Researcher: The target is an ACB domain-containing protein, with this sequence: MQFDKAAGDVKKLKSLPSDSDLLELYALFKQATVGDSDPSKAPGFLDLKGKAKFEAWTKKKGLSKEDAQKAYIAKVEQLIASIGLQ

The starting design is a 71-residue minibinder: SEEHRMLPEKLATFLVFMAEDDARELTKKVKSPEEKYRIIHRYVRDESPFFGGLSEGEIEQVARLLLKEVQ

The predicted pose of the binder on its target:
Amino acid sequence: MQFDKAAGDVKKLKSLPSDSDLLELYALFKQATVGDSDPSKAPGFLDLKGKAKFEAWTKKKGLSKEDAQKAYIAKVEQLIASIGLQ
Amino acid sequence: SEEHRMLPEKLATFLVFMAEDDARELTKKVKSPEEKYRIIHRYVRDESPFFGGLSEGEIEQVARLLLKEVQ
């Protein structure tokens, strides 16, 4: 499966993934398209959603964009298998 | 099925969750809401693989929600 197709297919899942799966998808997507997070751009203390997103992304530090793309594809394939496509 | 139908609210929220950072970065140096919208709309329609397969109405829906998030 190609990265672009996996990105599109996540929108076709029969139901939304869990919150933890959403964070994983976000983190891998950011690592795949941007690379490592920038600590100087960490969100403020009151932004709990932004903080969770930044922490999840930061845990992917060191993965190459190519490896992050492969991980994103694998995650989407797992969700397709467990949730199903519409 | 109508080409211009809107996304369910939960799916739209998820798409905004995934892309709001990129929309904010793309528009950080732009003040005009009209220019921000043009940039975000192009991003959703043409530039992000994440949004492939959306109808014109769905693109417009997501672009407006992203504009709201970055303002």

How does it sit on the target?

Modeller: The structures are computed, so every effect on binding is a prediction rather than a measurement. The binder's first helix supplies most of the interface. Its F14, F17 and M18 cover a largely hydrophobic surface including target V10, L16, L22, L25, Y26 and F29, while its E20, D21 and D22 form salt bridges with target lysines. The second helix and the following loop also reach the target, mainly around its K11.

Researcher: What does N10 paired with E50, the variant K10N/F50E, do to that design?

Modeller: It is a better predicted binder and becomes the parent. Binder K10 rested against target L16, whereas N10 only brushes that loop. In the second helix, E50 keeps the phenylalanine's contact with target F29 and its backbone hydrogen bond to target K11. Neither change can be credited alone.

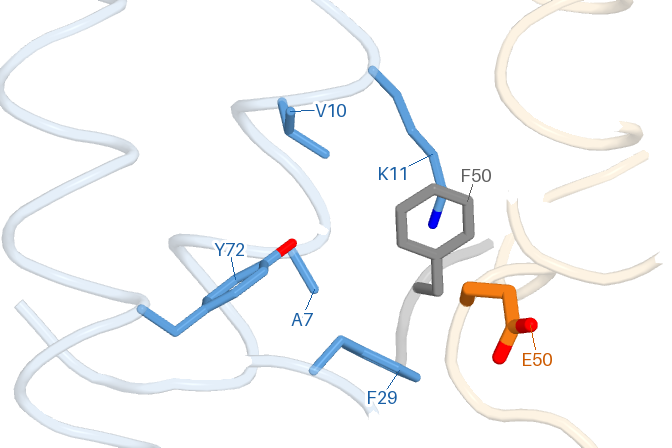
F50E beside target K11 and F29, with the old side chain gray, the new one orange and target residues blue. In every panel, a dashed line is a polar contact in that particular model; the text goes by what most predictions agree on, which may be fewer bonds.

Researcher: What about E20A on that parent?

Modeller: Predicted binding is weaker. Binder E20, in the first helix, lies against target K49 and forms a salt bridge with target K53. Alanine has neither the reach nor the charge, which probably outweighs any relief from repulsion by nearby target D47. E20 stays.

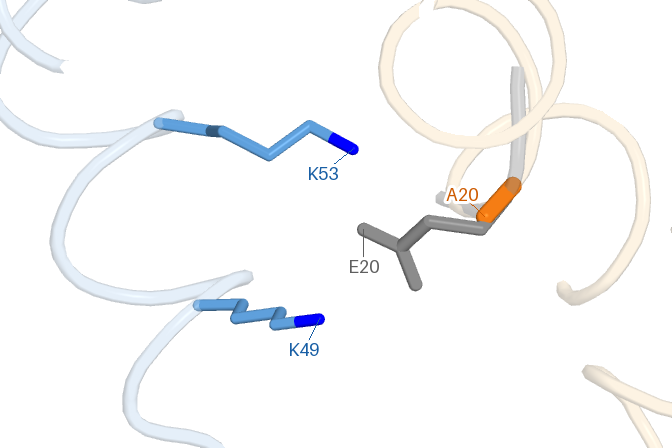
E20A with target K49 and K53.

Researcher: And L11G, earlier in the same helix?

Modeller: Predicted binding is much stronger, so G11 is carried forward. Leucine leaned on target K11, which glycine hardly reaches. Binder N10 now hydrogen-bonds to the backbone of target L13 and K14 and touches target S15. Removing leucine may let the helix settle against this loop.

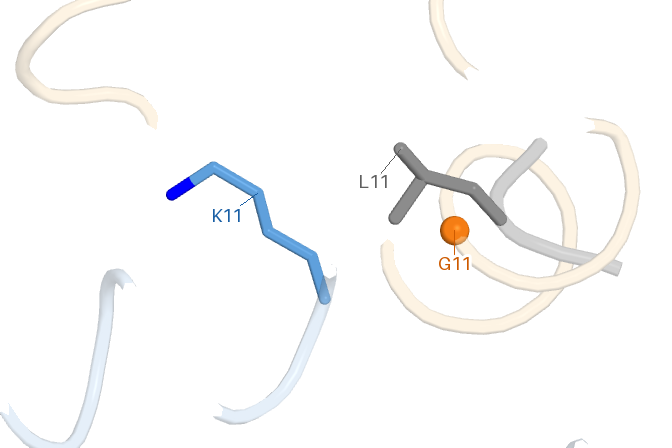
L11G next to target K11.

Researcher: How does F14R fare?

Modeller: It is a far poorer predicted binder. Binder F14 nestles among target V10, K11, L22 and L25. The variant has no reliable modelled placement, so its contacts are unknown, but burying a charge in that greasy patch is likely to be costly.

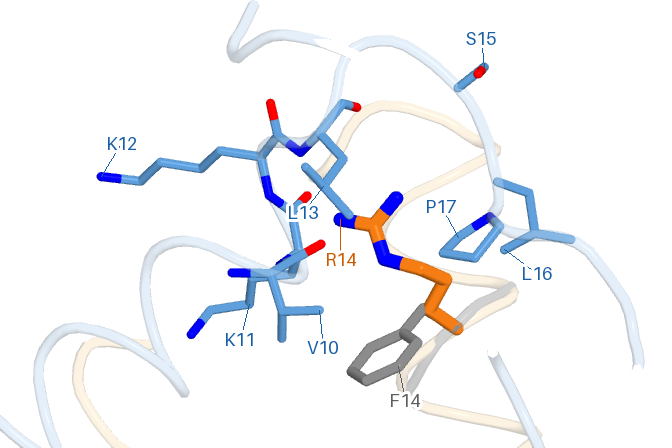
F14R laid onto the parent's pose, near target V10, K11 and L16.

Researcher: What happens with N10T?

Modeller: Predicted binding is essentially unchanged, and the parent keeps N10. Threonine gives up the hydrogen bonds to the target loop's backbone, still touches target S15 and bonds to target Q86. One small polar residue appears able to stand in for another.

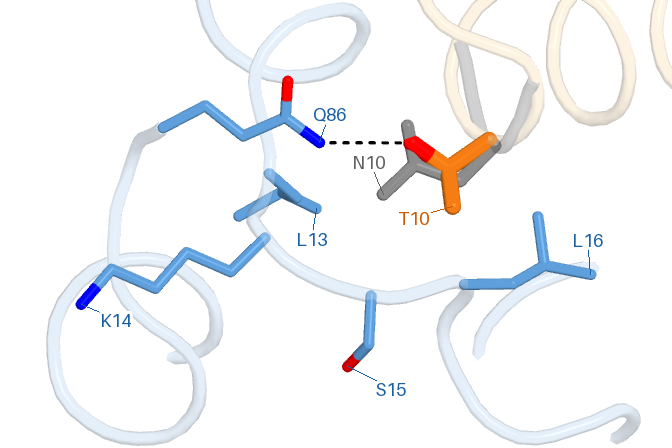
N10T among target L13, K14, S15, L16 and Q86.

Researcher: What about M18Y, in the middle of the first helix?

Modeller: That is expected to reduce affinity sharply. Methionine fits against target L25, Y26 and F29. Tyrosine keeps the aromatic neighbours but trades target L25 for K30, and binder E20 switches its salt bridge from target K53 to K49. A rigid ring probably cannot follow the surface as flexible methionine does.

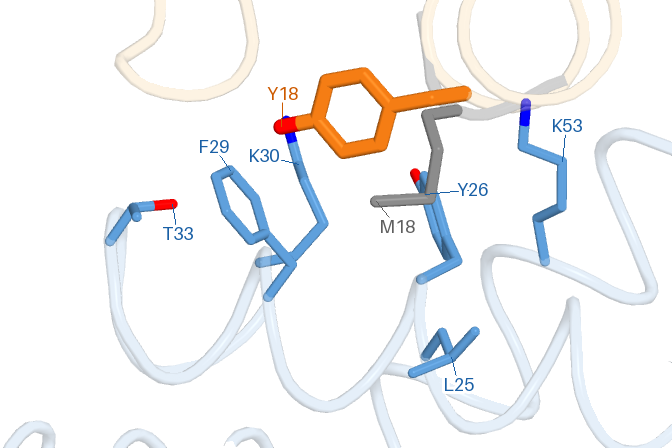
M18Y with target L25, Y26, F29 and K30.

Researcher: And N10Y/F17V together?

Modeller: Predicted binding is much weaker. Binder Y10 spreads along the target loop and hydrogen-bonds to target L13 and Q86. Binder V17 keeps the backbone hydrogen bond to target K53 but loses the ring's packing against target L22, L23, K49 and K53. That loss is a plausible cause, though the tyrosine could also contribute.

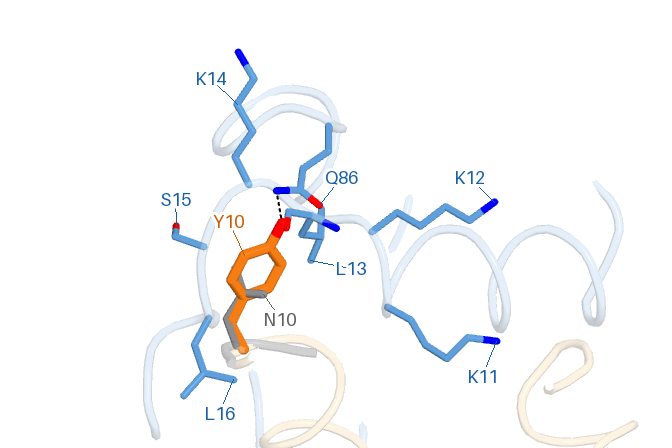
N10Y beside target L13, K14, S15, L16 and Q86.

Researcher: What comes of E20W/D22Q?

Modeller: Predicted binding stays about level, so neither is kept. The replaced acids formed salt bridges with target K53 and K30. Now binder W20 touches target G50, and binder Q22 has no lasting partner. The tryptophan's contact and a new bridge from binder R24 to target D47 may compensate.

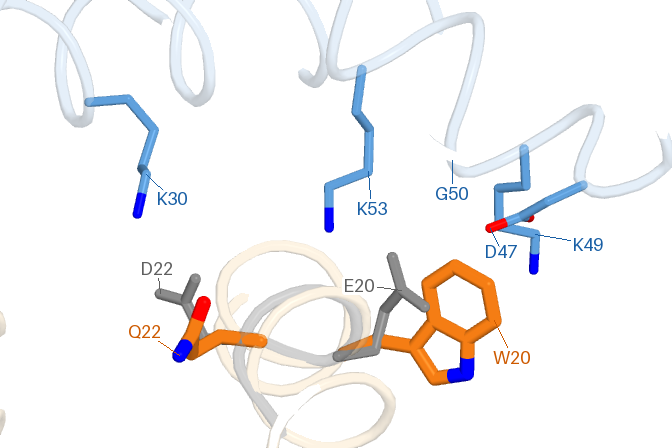
E20W/D22Q with target K30, D47, K49, G50 and K53.

Researcher: How does G11W compare with the parent?

Modeller: It is a comparable predicted binder, and G11 stays. Tryptophan reaches target V10, K11, L13, S15 and L16, while binder N10 loses its hydrogen bonds to the loop. The new packing may offset that loss, so small size alone cannot explain glycine's advantage over leucine.

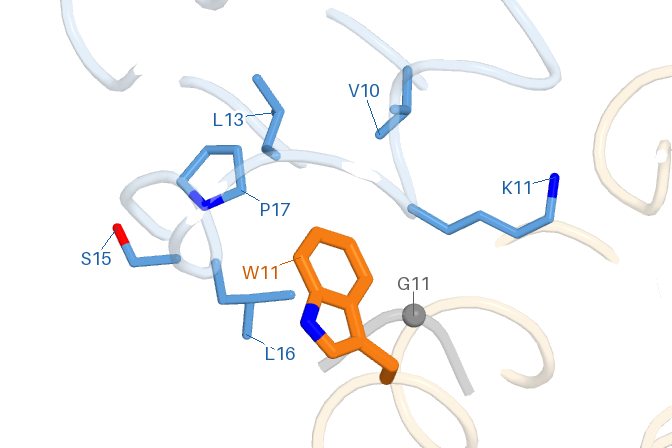
G11W among target V10, K11, L13, S15 and L16.

Researcher: What about L54Y, in the loop after the second helix?

Modeller: Little change in affinity is expected. Tyrosine rests against target K11 just as leucine does. Neighbouring contacts rearrange, with binder F51 gaining target A7 and binder E50 losing target F29, for no apparent net benefit.

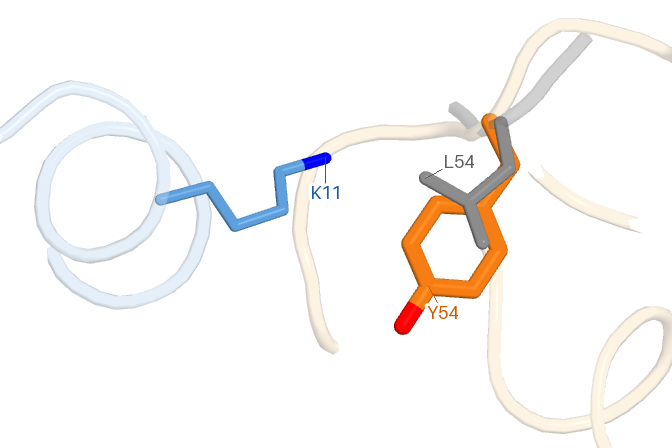
L54Y next to target K11.

Researcher: And M18D/E20S?

Modeller: Predicted binding is greatly reduced. Aspartate loses methionine's close fit against target L25, Y26 and F29, and serine replaces the salt bridge to target K53 with a hydrogen bond. A short, charged residue probably suits that hydrophobic surface poorly, but the changes' effects cannot be separated.

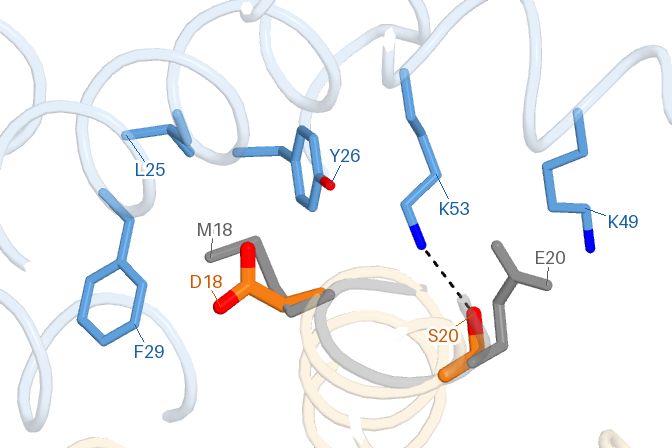
M18D/E20S with target L25, Y26, F29, K49 and K53.

Researcher: What does G11R/L15K do?

Modeller: It gives a much poorer predicted binder. Binder L15 lay against target K11, and K15 puts a positive charge close to that same lysine. Binder R11 only grazes it, and binder N10 loses its hydrogen bonds to the loop. Charge repulsion is a reasonable explanation, without singling out either change.

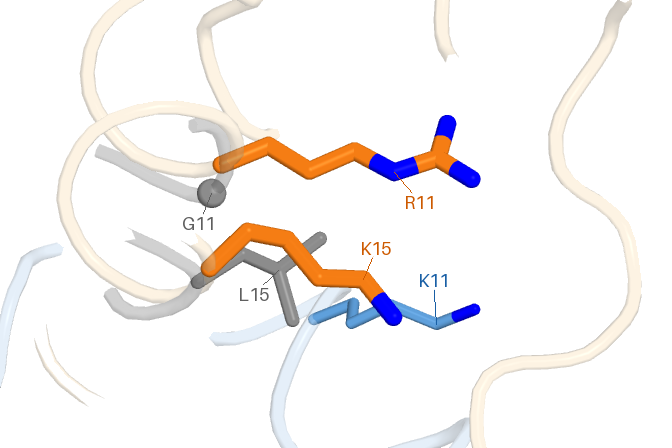
G11R/L15K around target K11.

Researcher: How about E50P, in the second helix?

Modeller: Predicted binding is about the same, and E50 remains. Proline touches target F29 as glutamate does, which suggests that this contact does not depend on a negative charge.

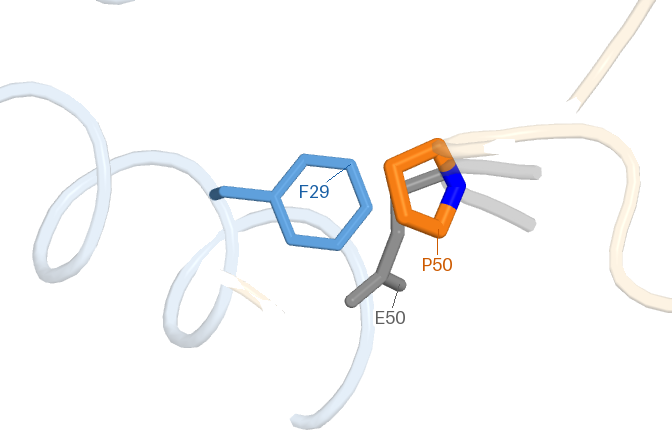
E50P beside target F29.

Researcher: What is the effect of F14N?

Modeller: A large drop in affinity is expected. The variant cannot be placed on the target with confidence. Asparagine is presumably too small and polar to replace the ring against target V10, L22 and L25, which, together with arginine's result, points to a need for hydrophobicity.

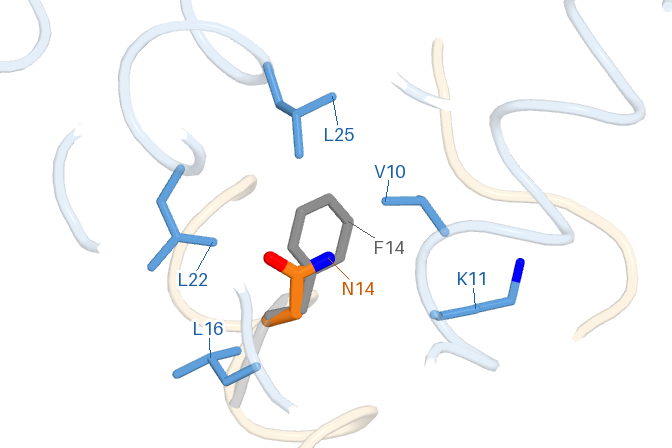
F14N laid onto the parent's pose, near target V10, L22 and L25.

Researcher: And P8N, in the loop before the first helix?

Modeller: Predicted binding hardly moves. Proline only skims target Q86, whereas asparagine hydrogen-bonds to it. Binder N10 meanwhile loses its bond to the backbone of target L13, so gain and loss may cancel.

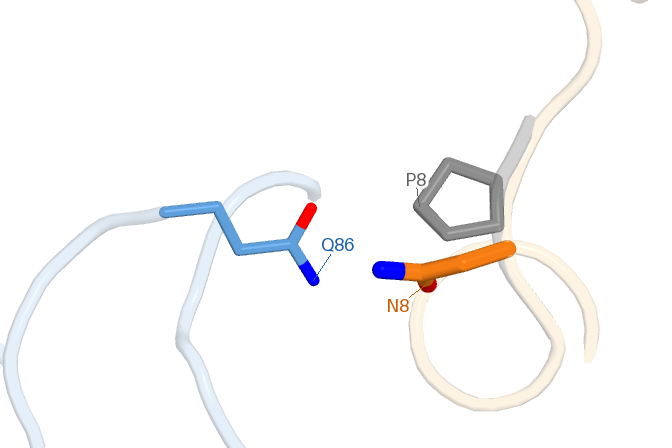
P8N next to target Q86.

Researcher: What about L54S?

Modeller: The variant is about as good a predicted binder as the parent. Serine gives up most of leucine's contact with target K11, while the backbone of binder E50 gains a hydrogen bond to that lysine. With tyrosine also tolerated, this side chain seems to matter little.

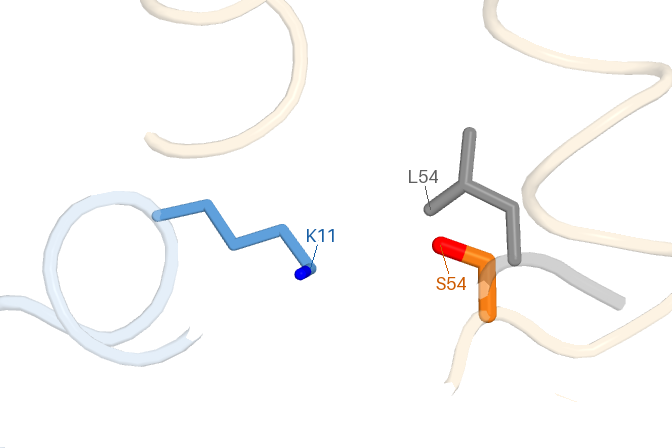
L54S beside target K11.

Researcher: How does P8D fare?

Modeller: Expected affinity is similar, so P8 stays. Like asparagine, aspartate gains a hydrogen bond to target Q86 as binder N10 loses its bond to target L13. The added charge brings no evident advantage.

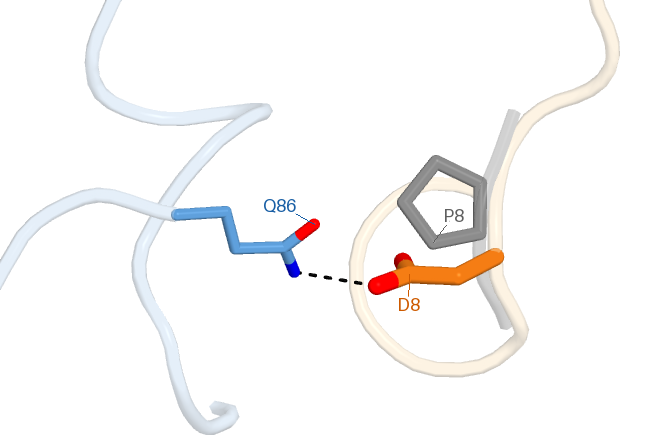
P8D with target Q86.

Researcher: And N10F?

Modeller: Predicted binding is reduced. Phenylalanine still touches target S15 and L16, but its ring cannot hydrogen-bond to the loop backbone. Threonine lost those bonds without penalty, yet it is smaller and found another polar partner, so a bulky group with no such bond may be the problem.

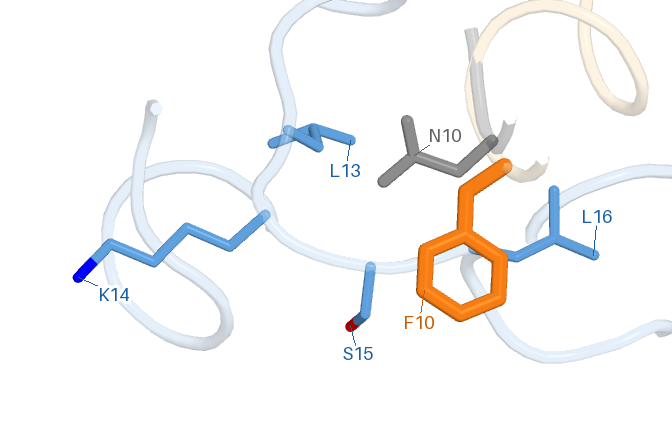
N10F among target L13, K14, S15 and L16.

Researcher: What does F14L do?

Modeller: It is expected to enhance affinity, and it is kept. Leucine retains contact with target V10 and L22, gives up target K11 and L25, and gains target P17. Binder L7 and the backbone of binder F51 now engage target K11. A smaller, branched hydrophobic group may seat more comfortably while still covering the patch.

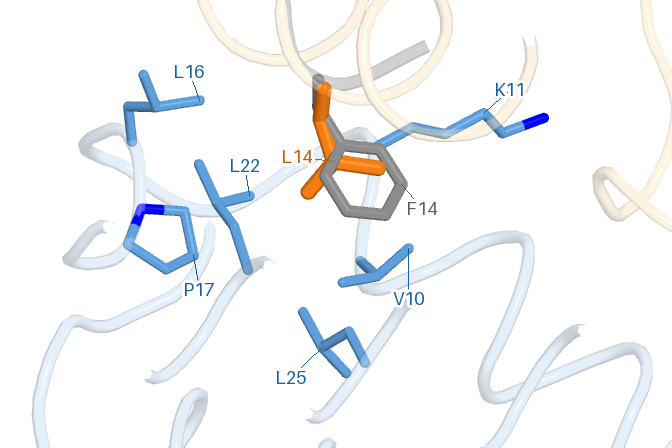
F14L with target V10, K11, P17, L22 and L25.

Researcher: Which design is best overall?

Modeller: The one carrying K10N/L11G/F14L/F50E, a far better predicted binder than the start, with a confidently modelled interface: SEEHRMLPENGATLLVFMAEDDARELTKKVKSPEEKYRIIHRYVRDESPEFGGLSEGEIEQVARLLLKEVQ

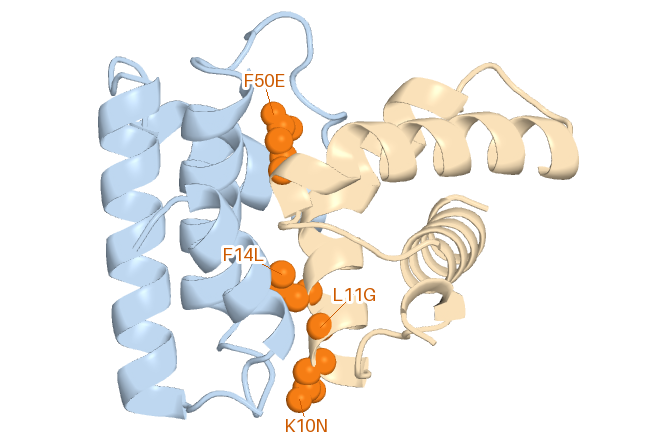
The whole final complex, with the target pale blue, the binder pale orange and the side chains changed by K10N/L11G/F14L/F50E as orange spheres.

Researcher: So what does this target want from a binder?

Modeller: The predictions favor a helix with a hydrophobic core at binder positions 14, 17 and 18. Leucine does best at 14, against target V10, P17 and L22, with phenylalanine next. Methionine at 18 suits target L25, Y26 and F29. Phenylalanine at 17 spans target L22, L23, K49 and K53, though the case for it rests on a paired change.

Around that core, they favor a small polar residue at binder 10 facing the target loop, and glycine or tryptophan over leucine at binder 11. Binder L15 lies against target K11. Acids at binder 20, 21 and 22 meet target K53 and K30, and D21 also hydrogen-bonds to target Y26, although D21 is never varied and E20W/D22Q is tolerated. Binder positions 8, 50 and 54 appear permissive.

On the binder, the predictions argue against polar or charged residues at 14, tyrosine at 18, phenylalanine at 10 and alanine at 20. Paired changes also caution against aspartate at 18, a smaller side chain at 17 and positive charges beside target K11.